# Side-chain swaps in an antibody Fv against a RelE/StbE toxin

The starting design is an antibody Fv modelled against a RelE/StbE family addiction module toxin from Bacillota.

Target: MAKYQVVFASSFEKEFSRLDNGVQKQILKWIGKHLVNVDFPTAPGKTLKGDLRDYVRFRVGDYRIISLVDENLFVITNIHVGHQRDSYK

Starting design: VH: QVQLVQSGAEVKKPGASVKVSCKASGYMGGVELLHWVRQAPGQGLEWMGYIMLNSGVTKYNEKFKGKATMTSDTSASTAYMELSSLRSDDTAVYYCARTGLFTLAIEYWGQGTTVTVSS VL: DIVMTQSPSTLSASVGDRVTITCKASQSISDYLAWYQQKPGKAPKLLISDADSLESGVPSRFSGSGSGTEFTLTISSLQPDDFATYFCQQDYSLPYTFGQGTKLEIK

A model of the two together, with the target as the first chain:
């Protein structure tokens, strides 16, 4: 029985390293609670469409986390600001 | 579970350099922030910086910029810290430590590496 | 840098006593504070994160409280294993900083 696991791409780590510690803690707590060792971890996410259909987007506070879903593995690839489109990057 | 095993004690002369290793083993996952913390004899703890093992991104305490260089070998799950131009006041125990799973709290600590700088 | 100041520097107590160690930050750090225990010749051990969150495997006689600039670590009934040096540490902003330590000694 496979359980979902999470790994972080270097692109995510670079974006993550620029966030305030409070935001970093918020994102990590959310991932640990909702994605690790749960039955339906994609349920809170939104599957992207078209040629991005292997990706799932999750909302965490003011941020969106993009992951590639491969079997029982989430590869977290990016962080986007949710309500200031393109103002943070 | 997660274990951090550091290289052995070093005795160096002033002006030399030293490279301390920290091999991580056990459970994989999470954002892997690997910190370096020093403790001079009879002194408190001093944060030197961290490296993200997967990407190599570093953050240094400004006090140690130019003294310490942190690197990693992701394929070996090993972090390194090189101290250059050693002086007697670099004598200390140097710890590597990493965050717990999905947290910034520094949960796992290596056994420490004693670096002694004497003439 | 955020200066973390602990009090007292040394505390003498007996088994069974309730002890309190205080940590003050030079500016507000919200609840971004950890407590560590260190015994001679050993690495620090994380006791409490986020000011009041007890780490797994740490005895329930340990507790933390506070926010902003003032924080306390309390041991409700001191045990022989608790004689050690205790450090607070802020993870609010870089560089992370530790308090100078409080040595808890047997009376």
């Amino acid at each position: 029985m496979a359980k979902y696991q999470v790994v972080f791409a270097s692109s995510f780590e670079k974006e993550f390293s620029r966030l305030d510690n409070g935001v970093q803690k918020q994102i990590l707590k959310w991932i640990g609670k909702h994605l690790v060792n749960v039955d339906f971890p994609t349920a809170p996410g939104k599957t992207l469409k078209g040629d991005l259909r292997d990706y799932v987007r999750f909302r965490v506070g003011d941020y969106r986390i993009i992951s590639l879903v491969d079997e029982n593995l989430f590869v977290i690839t990016n962080i986007h600001v949710g309500h200031q489109r393109d103002s943070y990057k | 579970q997660v274990q951090l095993v550091q290289s052995g004690a070093e005795v160096k002369k002033p002006g030399a350099s030293v490279k301390v290793s920290c091999k991580a083993s056990g459970y994989m996952g999470g954002v892997e922030l690997l910190h370096w913390v020093r403790q001079a004899p009879g002194q408190g703890l001093e944060w030197m910086g961290y490296i993200m093992l997967n990407s190599g991104v570093t953050k240094y305490n400004e006090k140690f910029k130019g003294k310490a260089t942190m690197t990693s070998d992701t394929s070996a799950s090993t972090a390194y810290m090189e101290l250059s131009s050693l002086r007697s006041d670099d004598t200390a125990v140097y710890y590597c430590a990493r965050t717990g799973l999905f947290t910034l709290a520094i949960e796992y600590w290596g056994q420490g590496t004693t670096v002694t700088v004497s003439s | 840098d955020i200066v973390m100041t602990q009090s007292p520097s040394t505390l003498s107590a007996s088994v069974g006593d309730r002890v309190t160690i205080t940590c003050k930050a030079s500016q507000s750090i919200s609840d971004y504070l950890a407590w560590y225990q260190q015994k001679p010749g050993k690495a620090p051990k994380l006791l409490i994160s986020d000011a009041d969150s007890l780490e797994s495997g740490v005895p329930s006689r340990f507790s933390g409280s506070g926010s902003g600039t003032e924080f306390t670590l309390t041991i409700s009934s001191l045990q022989p294993d608790d004689f050690a040096t205790y450090f607070c540490q802020q993870d609010y902003s870089l560089p992370y900083t530790f308090g100078q330590g409080t040595k808890l000694e047997i009376k």

HC and LC mark the binder's heavy and light chains, and numbering runs sequentially along each chain. HC V31 and HC F102 sit on a hydrophobic target patch that includes V6, F8, F16 and L28. CDR-H2 lies along the helix carrying target S10, E13, K14 and S17. LC D50 and LC D91 form salt bridges with target K25, while LC Y96 hydrogen-bonds to target N21.

All structures and binding changes here are predictions, not measurements. Each variant is compared with the incumbent, the best design so far.

## HC N54R

Problem: Consider HC N54R. Does it raise, lower or preserve predicted binding?

Solution: It lowers it, so the incumbent stays. In CDR-H2, the asparagine rests against target E13. Arginine might seem a natural partner for glutamate, but the variant yields no reliable pose, leaving the cause unclear.

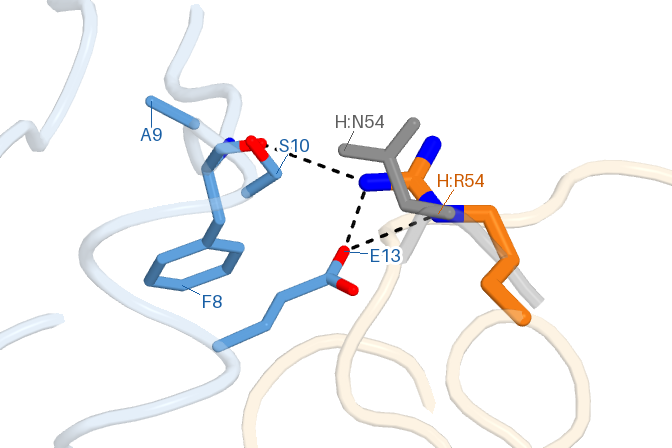
HC N54R is shown with the old side chain in gray, the new one in orange, and target F8, A9, S10 and E13 in blue. Each close-up shows one of several predicted models, with close polar atoms joined by dashes; a bond that most other predictions lack is treated as absent in the text.

## HC G29Q

Problem: Can you tell whether HC G29Q improves or worsens predicted binding?

Solution: Neither; it looks neutral and is not kept. This CDR-H1 glycine has no steady target contact, and glutamine only grazes target Q5 and V6, apparently too lightly to matter.

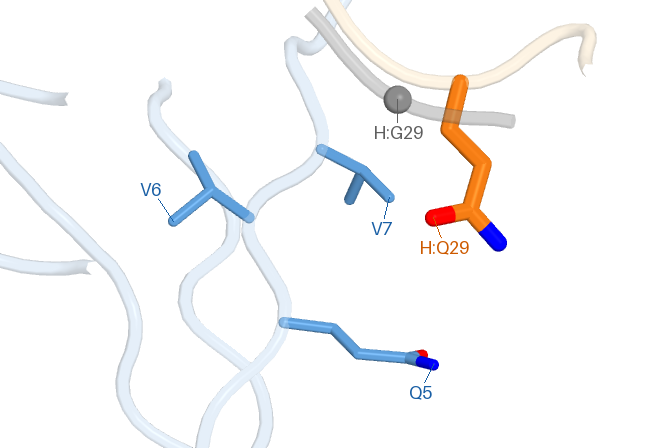
HC G29Q appears beside target Q5, V6 and V7.

## HC M52F

Problem: Describe the change in predicted affinity resulting from HC M52F.

Solution: Predicted affinity rises, and the variant becomes the incumbent. Methionine in CDR-H2 lies against target E13 and S17. Phenylalanine keeps both and reaches target F16, suggesting that its ring covers the helix better. Elsewhere, HC G30 gains a backbone-to-backbone hydrogen bond with target V6 and HC N54 a backbone hydrogen bond to target E13, while LC D50 loses a salt bridge with target K29.

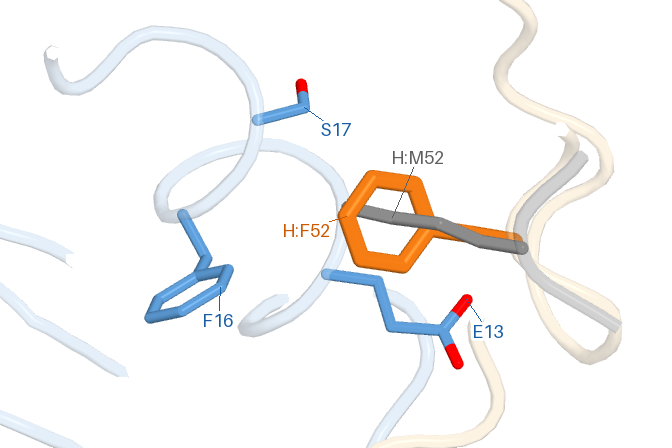
HC M52F is drawn with target E13, F16 and S17.

## HC S55G

Problem: Consider HC S55G. Does it raise, lower or preserve modelled binding?

Solution: It lowers it, and serine stays. This CDR-H2 residue nestles against target S10, E13 and K14, hydrogen-bonding to E13 through both backbone and side chain. The variant cannot be placed confidently, but losing the hydroxyl and loosening the loop are plausible costs.

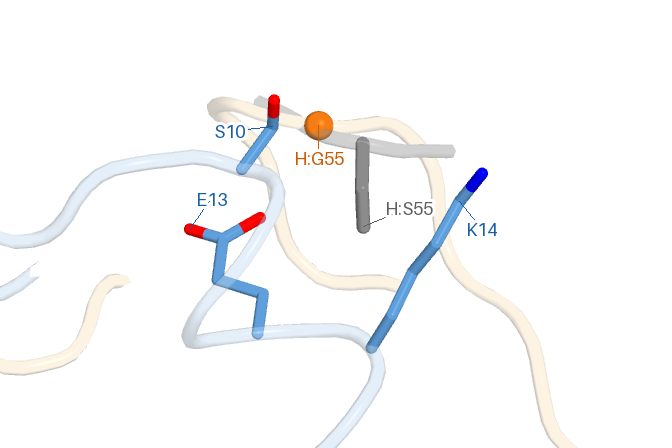
HC S55G is shown near target S10, E13 and K14.

## LC Y96A

Problem: Does LC Y96A improve or worsen predicted binding?

Solution: Neither; it looks neutral, and the incumbent stands. The CDR-L3 tyrosine touches and hydrogen-bonds to target N21, whereas alanine makes no lasting contact. That hydrogen bond seems dispensable, perhaps because LC D91 also engages target N21.

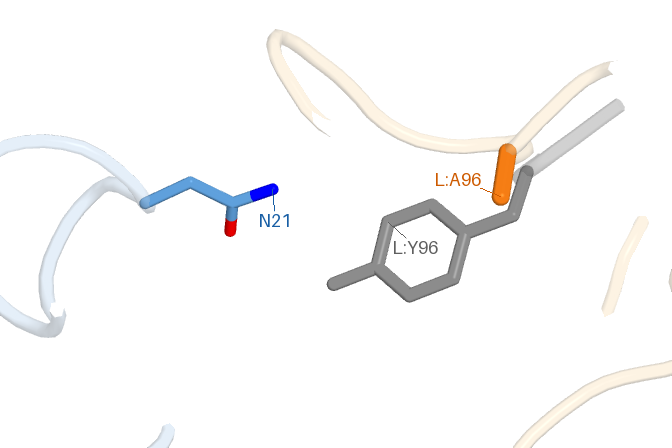
LC Y96A appears with target N21.

## HC S55T

Problem: Describe how predicted affinity responds to HC S55T.

Solution: It falls sharply, and the swap is dropped. Serine's hydrogen-bonded fit against target E13 gives way to an uncertain pose. Threonine keeps a hydroxyl but adds a methyl branch, so the site probably needs compactness as well as hydrogen bonding.

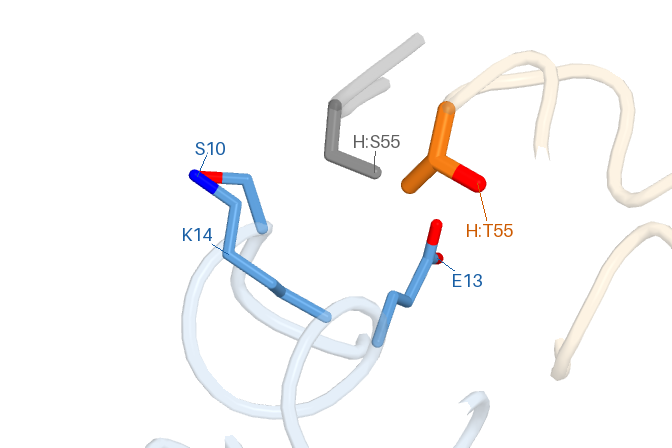
HC S55T is drawn beside target S10, E13 and K14.

## HC G29Q in the presence of HC F52

Problem: Consider HC G29Q again, now that the incumbent carries HC F52. Does it raise, lower or preserve predicted binding?

Solution: It raises it, and the swap is carried forward. Glycine only brushes target V6, while glutamine packs against target Q5 and hydrogen-bonds to the V6 backbone. HC Y27 also gains a hydrogen bond to target Q5, and HC N54 meets target S10.

The same swap is neutral on the starting design. One possibility is that the HC G30 backbone bond accompanying HC M52F holds the loop where glutamine can reach the target strand.

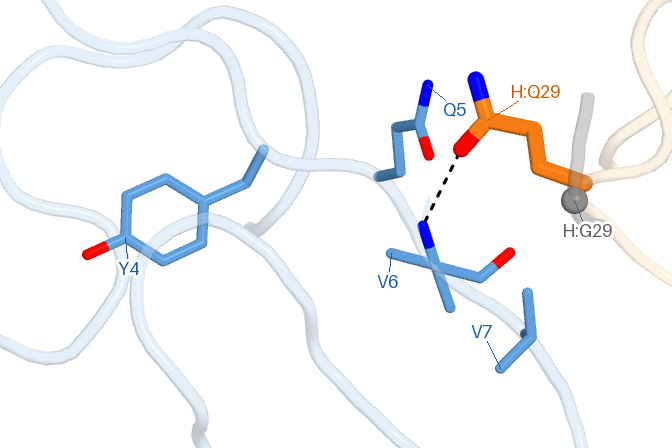
HC G29Q is shown with target Y4, Q5, V6 and V7.

## HC V31I

Problem: Can you tell whether HC V31I improves or worsens computed binding?

Solution: It improves it greatly, giving a new incumbent. In the preceding incumbent, this CDR-H1 valine packs only against target L28. Isoleucine also reaches target F8 and F16, as valine does in the starting pose, and its extra carbon probably fills the hydrophobic patch more snugly. The gain comes even though HC Y27 loses its contacts with target Q5.

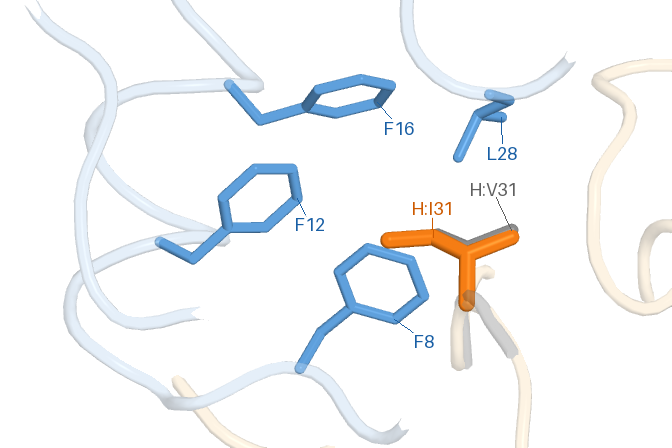
HC V31I appears among target F8, F12, F16 and L28.

## HC G30I

Problem: Describe the change in predicted affinity resulting from HC G30I.

Solution: Predicted affinity falls steeply, so glycine stays. Its backbone bond with target V6 disappears, and isoleucine merely skims target F8. HC Q29 also lets go of target V6, and HC N54 of target S10. Regained contacts, HC Y27 with target Q5 and LC D50 with target K29, do not compensate. A branched side chain likely keeps CDR-H1 from lying close to the strand.

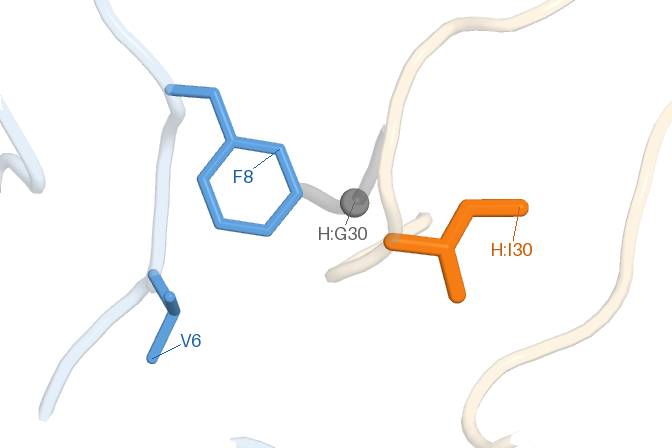
HC G30I is drawn with target V6 and F8.

## HC F102L

Problem: Consider HC F102L. Does it raise, lower or preserve expected binding?

Solution: It lowers it, and the incumbent holds. The CDR-H3 phenylalanine spans target V6, F8, I31, G32 and V36. Leucine retains only target F8 and I31, so it appears too small for this broad surface. Elsewhere, HC Y27 regains target Q5, but packing is lost between HC Q29 and target V6 and between LC Y32 and target N21.

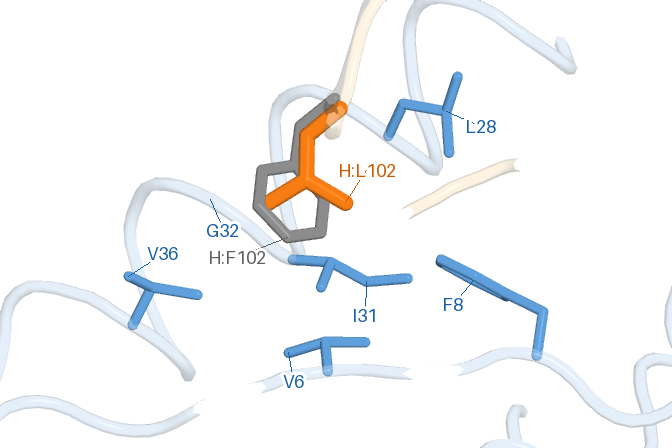
HC F102L is shown with target V6, F8, L28, I31, G32 and V36.

## HC V57L

Problem: Does HC V57L improve or worsen predicted binding?

Solution: It worsens it, so valine remains. Both side chains lean on target K14 from CDR-H2, and the contacts do not explain the difference.

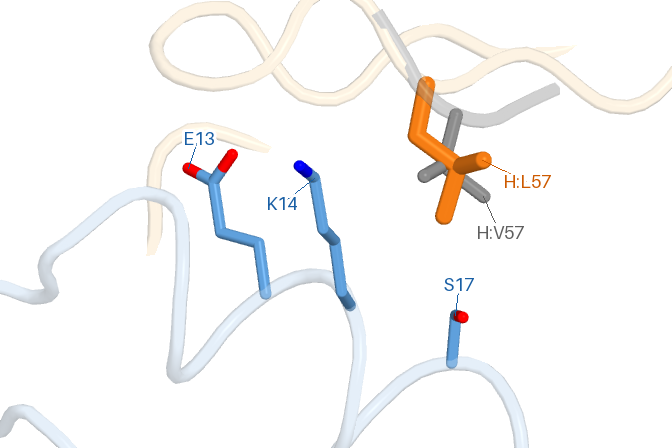
HC V57L appears near target E13, K14 and S17.

## HC S55Q

Problem: Describe what HC S55Q does to predicted affinity.

Solution: It falls a long way, and the swap is set aside. No dependable pose emerges. Glutamine can form hydrogen bonds, but it is probably too long for serine's niche among target S10, E13 and K14.

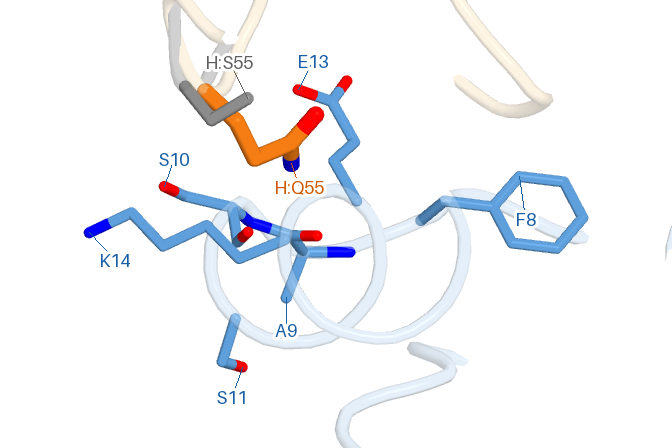
The HC S55Q variant is laid onto the incumbent's pose near target S10, S11, E13 and K14.

## HC L53N

Problem: Consider HC L53N. Does it raise, lower or preserve predicted binding?

Solution: It preserves it, and the incumbent is unchanged. Leucine and asparagine each make only glancing contact with target E13, so this CDR-H2 side chain seems to contribute little.

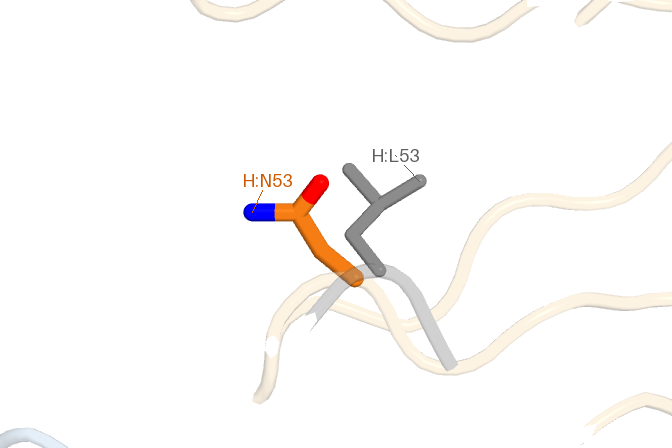
HC L53N is shown with no target residue close enough to draw.

## HC F52I

Problem: Can you tell whether HC F52I improves or worsens modelled binding?

Solution: It worsens it greatly, and phenylalanine stays. Isoleucine keeps target E13 but loses F16 and S17. HC N54 loses target S10 and its backbone bond to E13, and HC S55 loses target K14, although HC I31 picks up target E13 and HC K59 target S17. Taken with the methionine result, this suggests that reach and shape matter here beyond hydrophobicity.

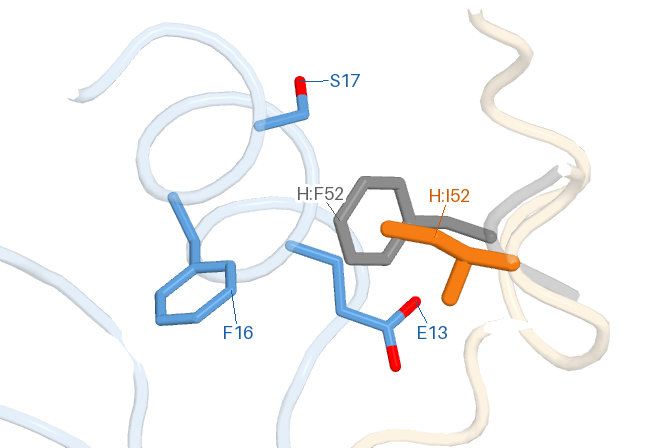
HC F52I is drawn beside target E13, F16 and S17.

## HC S55E

Problem: Describe the change in predicted affinity resulting from HC S55E.

Solution: Predicted affinity drops sharply, and serine is retained. Without a trustworthy pose the reason is tentative, but glutamate brings extra length and a negative charge to where serine bonds with target E13. Uncharged glutamine also fares badly, so repulsion is unlikely to be the whole story.

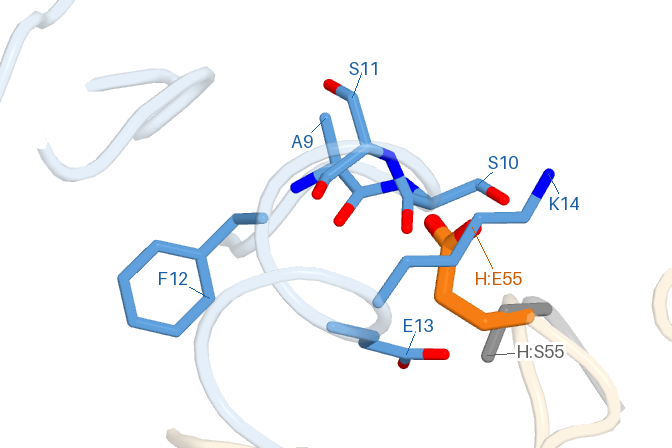
The HC S55E variant is laid onto the incumbent's pose near target S10, F12, E13 and K14.

## The final design and what the target favors

The best design carries HC G29Q, HC V31I and HC M52F. Its predicted binding is far better than that of the starting design, and its interface is modelled with moderate confidence.

Final design: VH: QVQLVQSGAEVKKPGASVKVSCKASGYMQGIELLHWVRQAPGQGLEWMGYIFLNSGVTKYNEKFKGKATMTSDTSASTAYMELSSLRSDDTAVYYCARTGLFTLAIEYWGQGTTVTVSS VL: DIVMTQSPSTLSASVGDRVTITCKASQSISDYLAWYQQKPGKAPKLLISDADSLESGVPSRFSGSGSGTEFTLTISSLQPDDFATYFCQQDYSLPYTFGQGTKLEIK

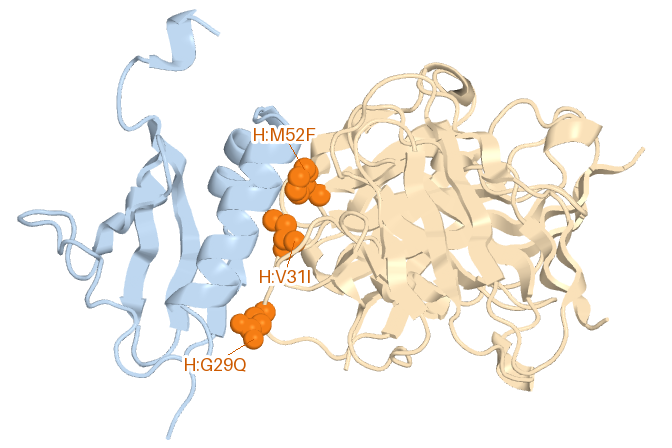
The final complex shows the target in pale blue, the binder in pale orange, and side chains that differ from the start as orange spheres.

The predictions favor generous coverage of the hydrophobic patch around target F8, F16 and L28, with isoleucine at HC 31 and phenylalanine at HC 52 and HC 102. Along the target strand, they favor glycine at HC 30 for backbone pairing with V6 and, once HC F52 is present, glutamine at HC 29. Beside target E13 and K14, they prefer compact residues: asparagine at HC 54, valine at HC 57 and especially serine at HC 55.

LC D50 and LC D91 pair with target K25 in the final model, though no swap tests their value, while HC 53 and LC 96 tolerate the swaps tried. The predictions argue against trading the rings at HC 52 or HC 102 for aliphatic side chains, adding bulk at HC 30, lengthening HC 54 or HC 57, and replacing HC S55.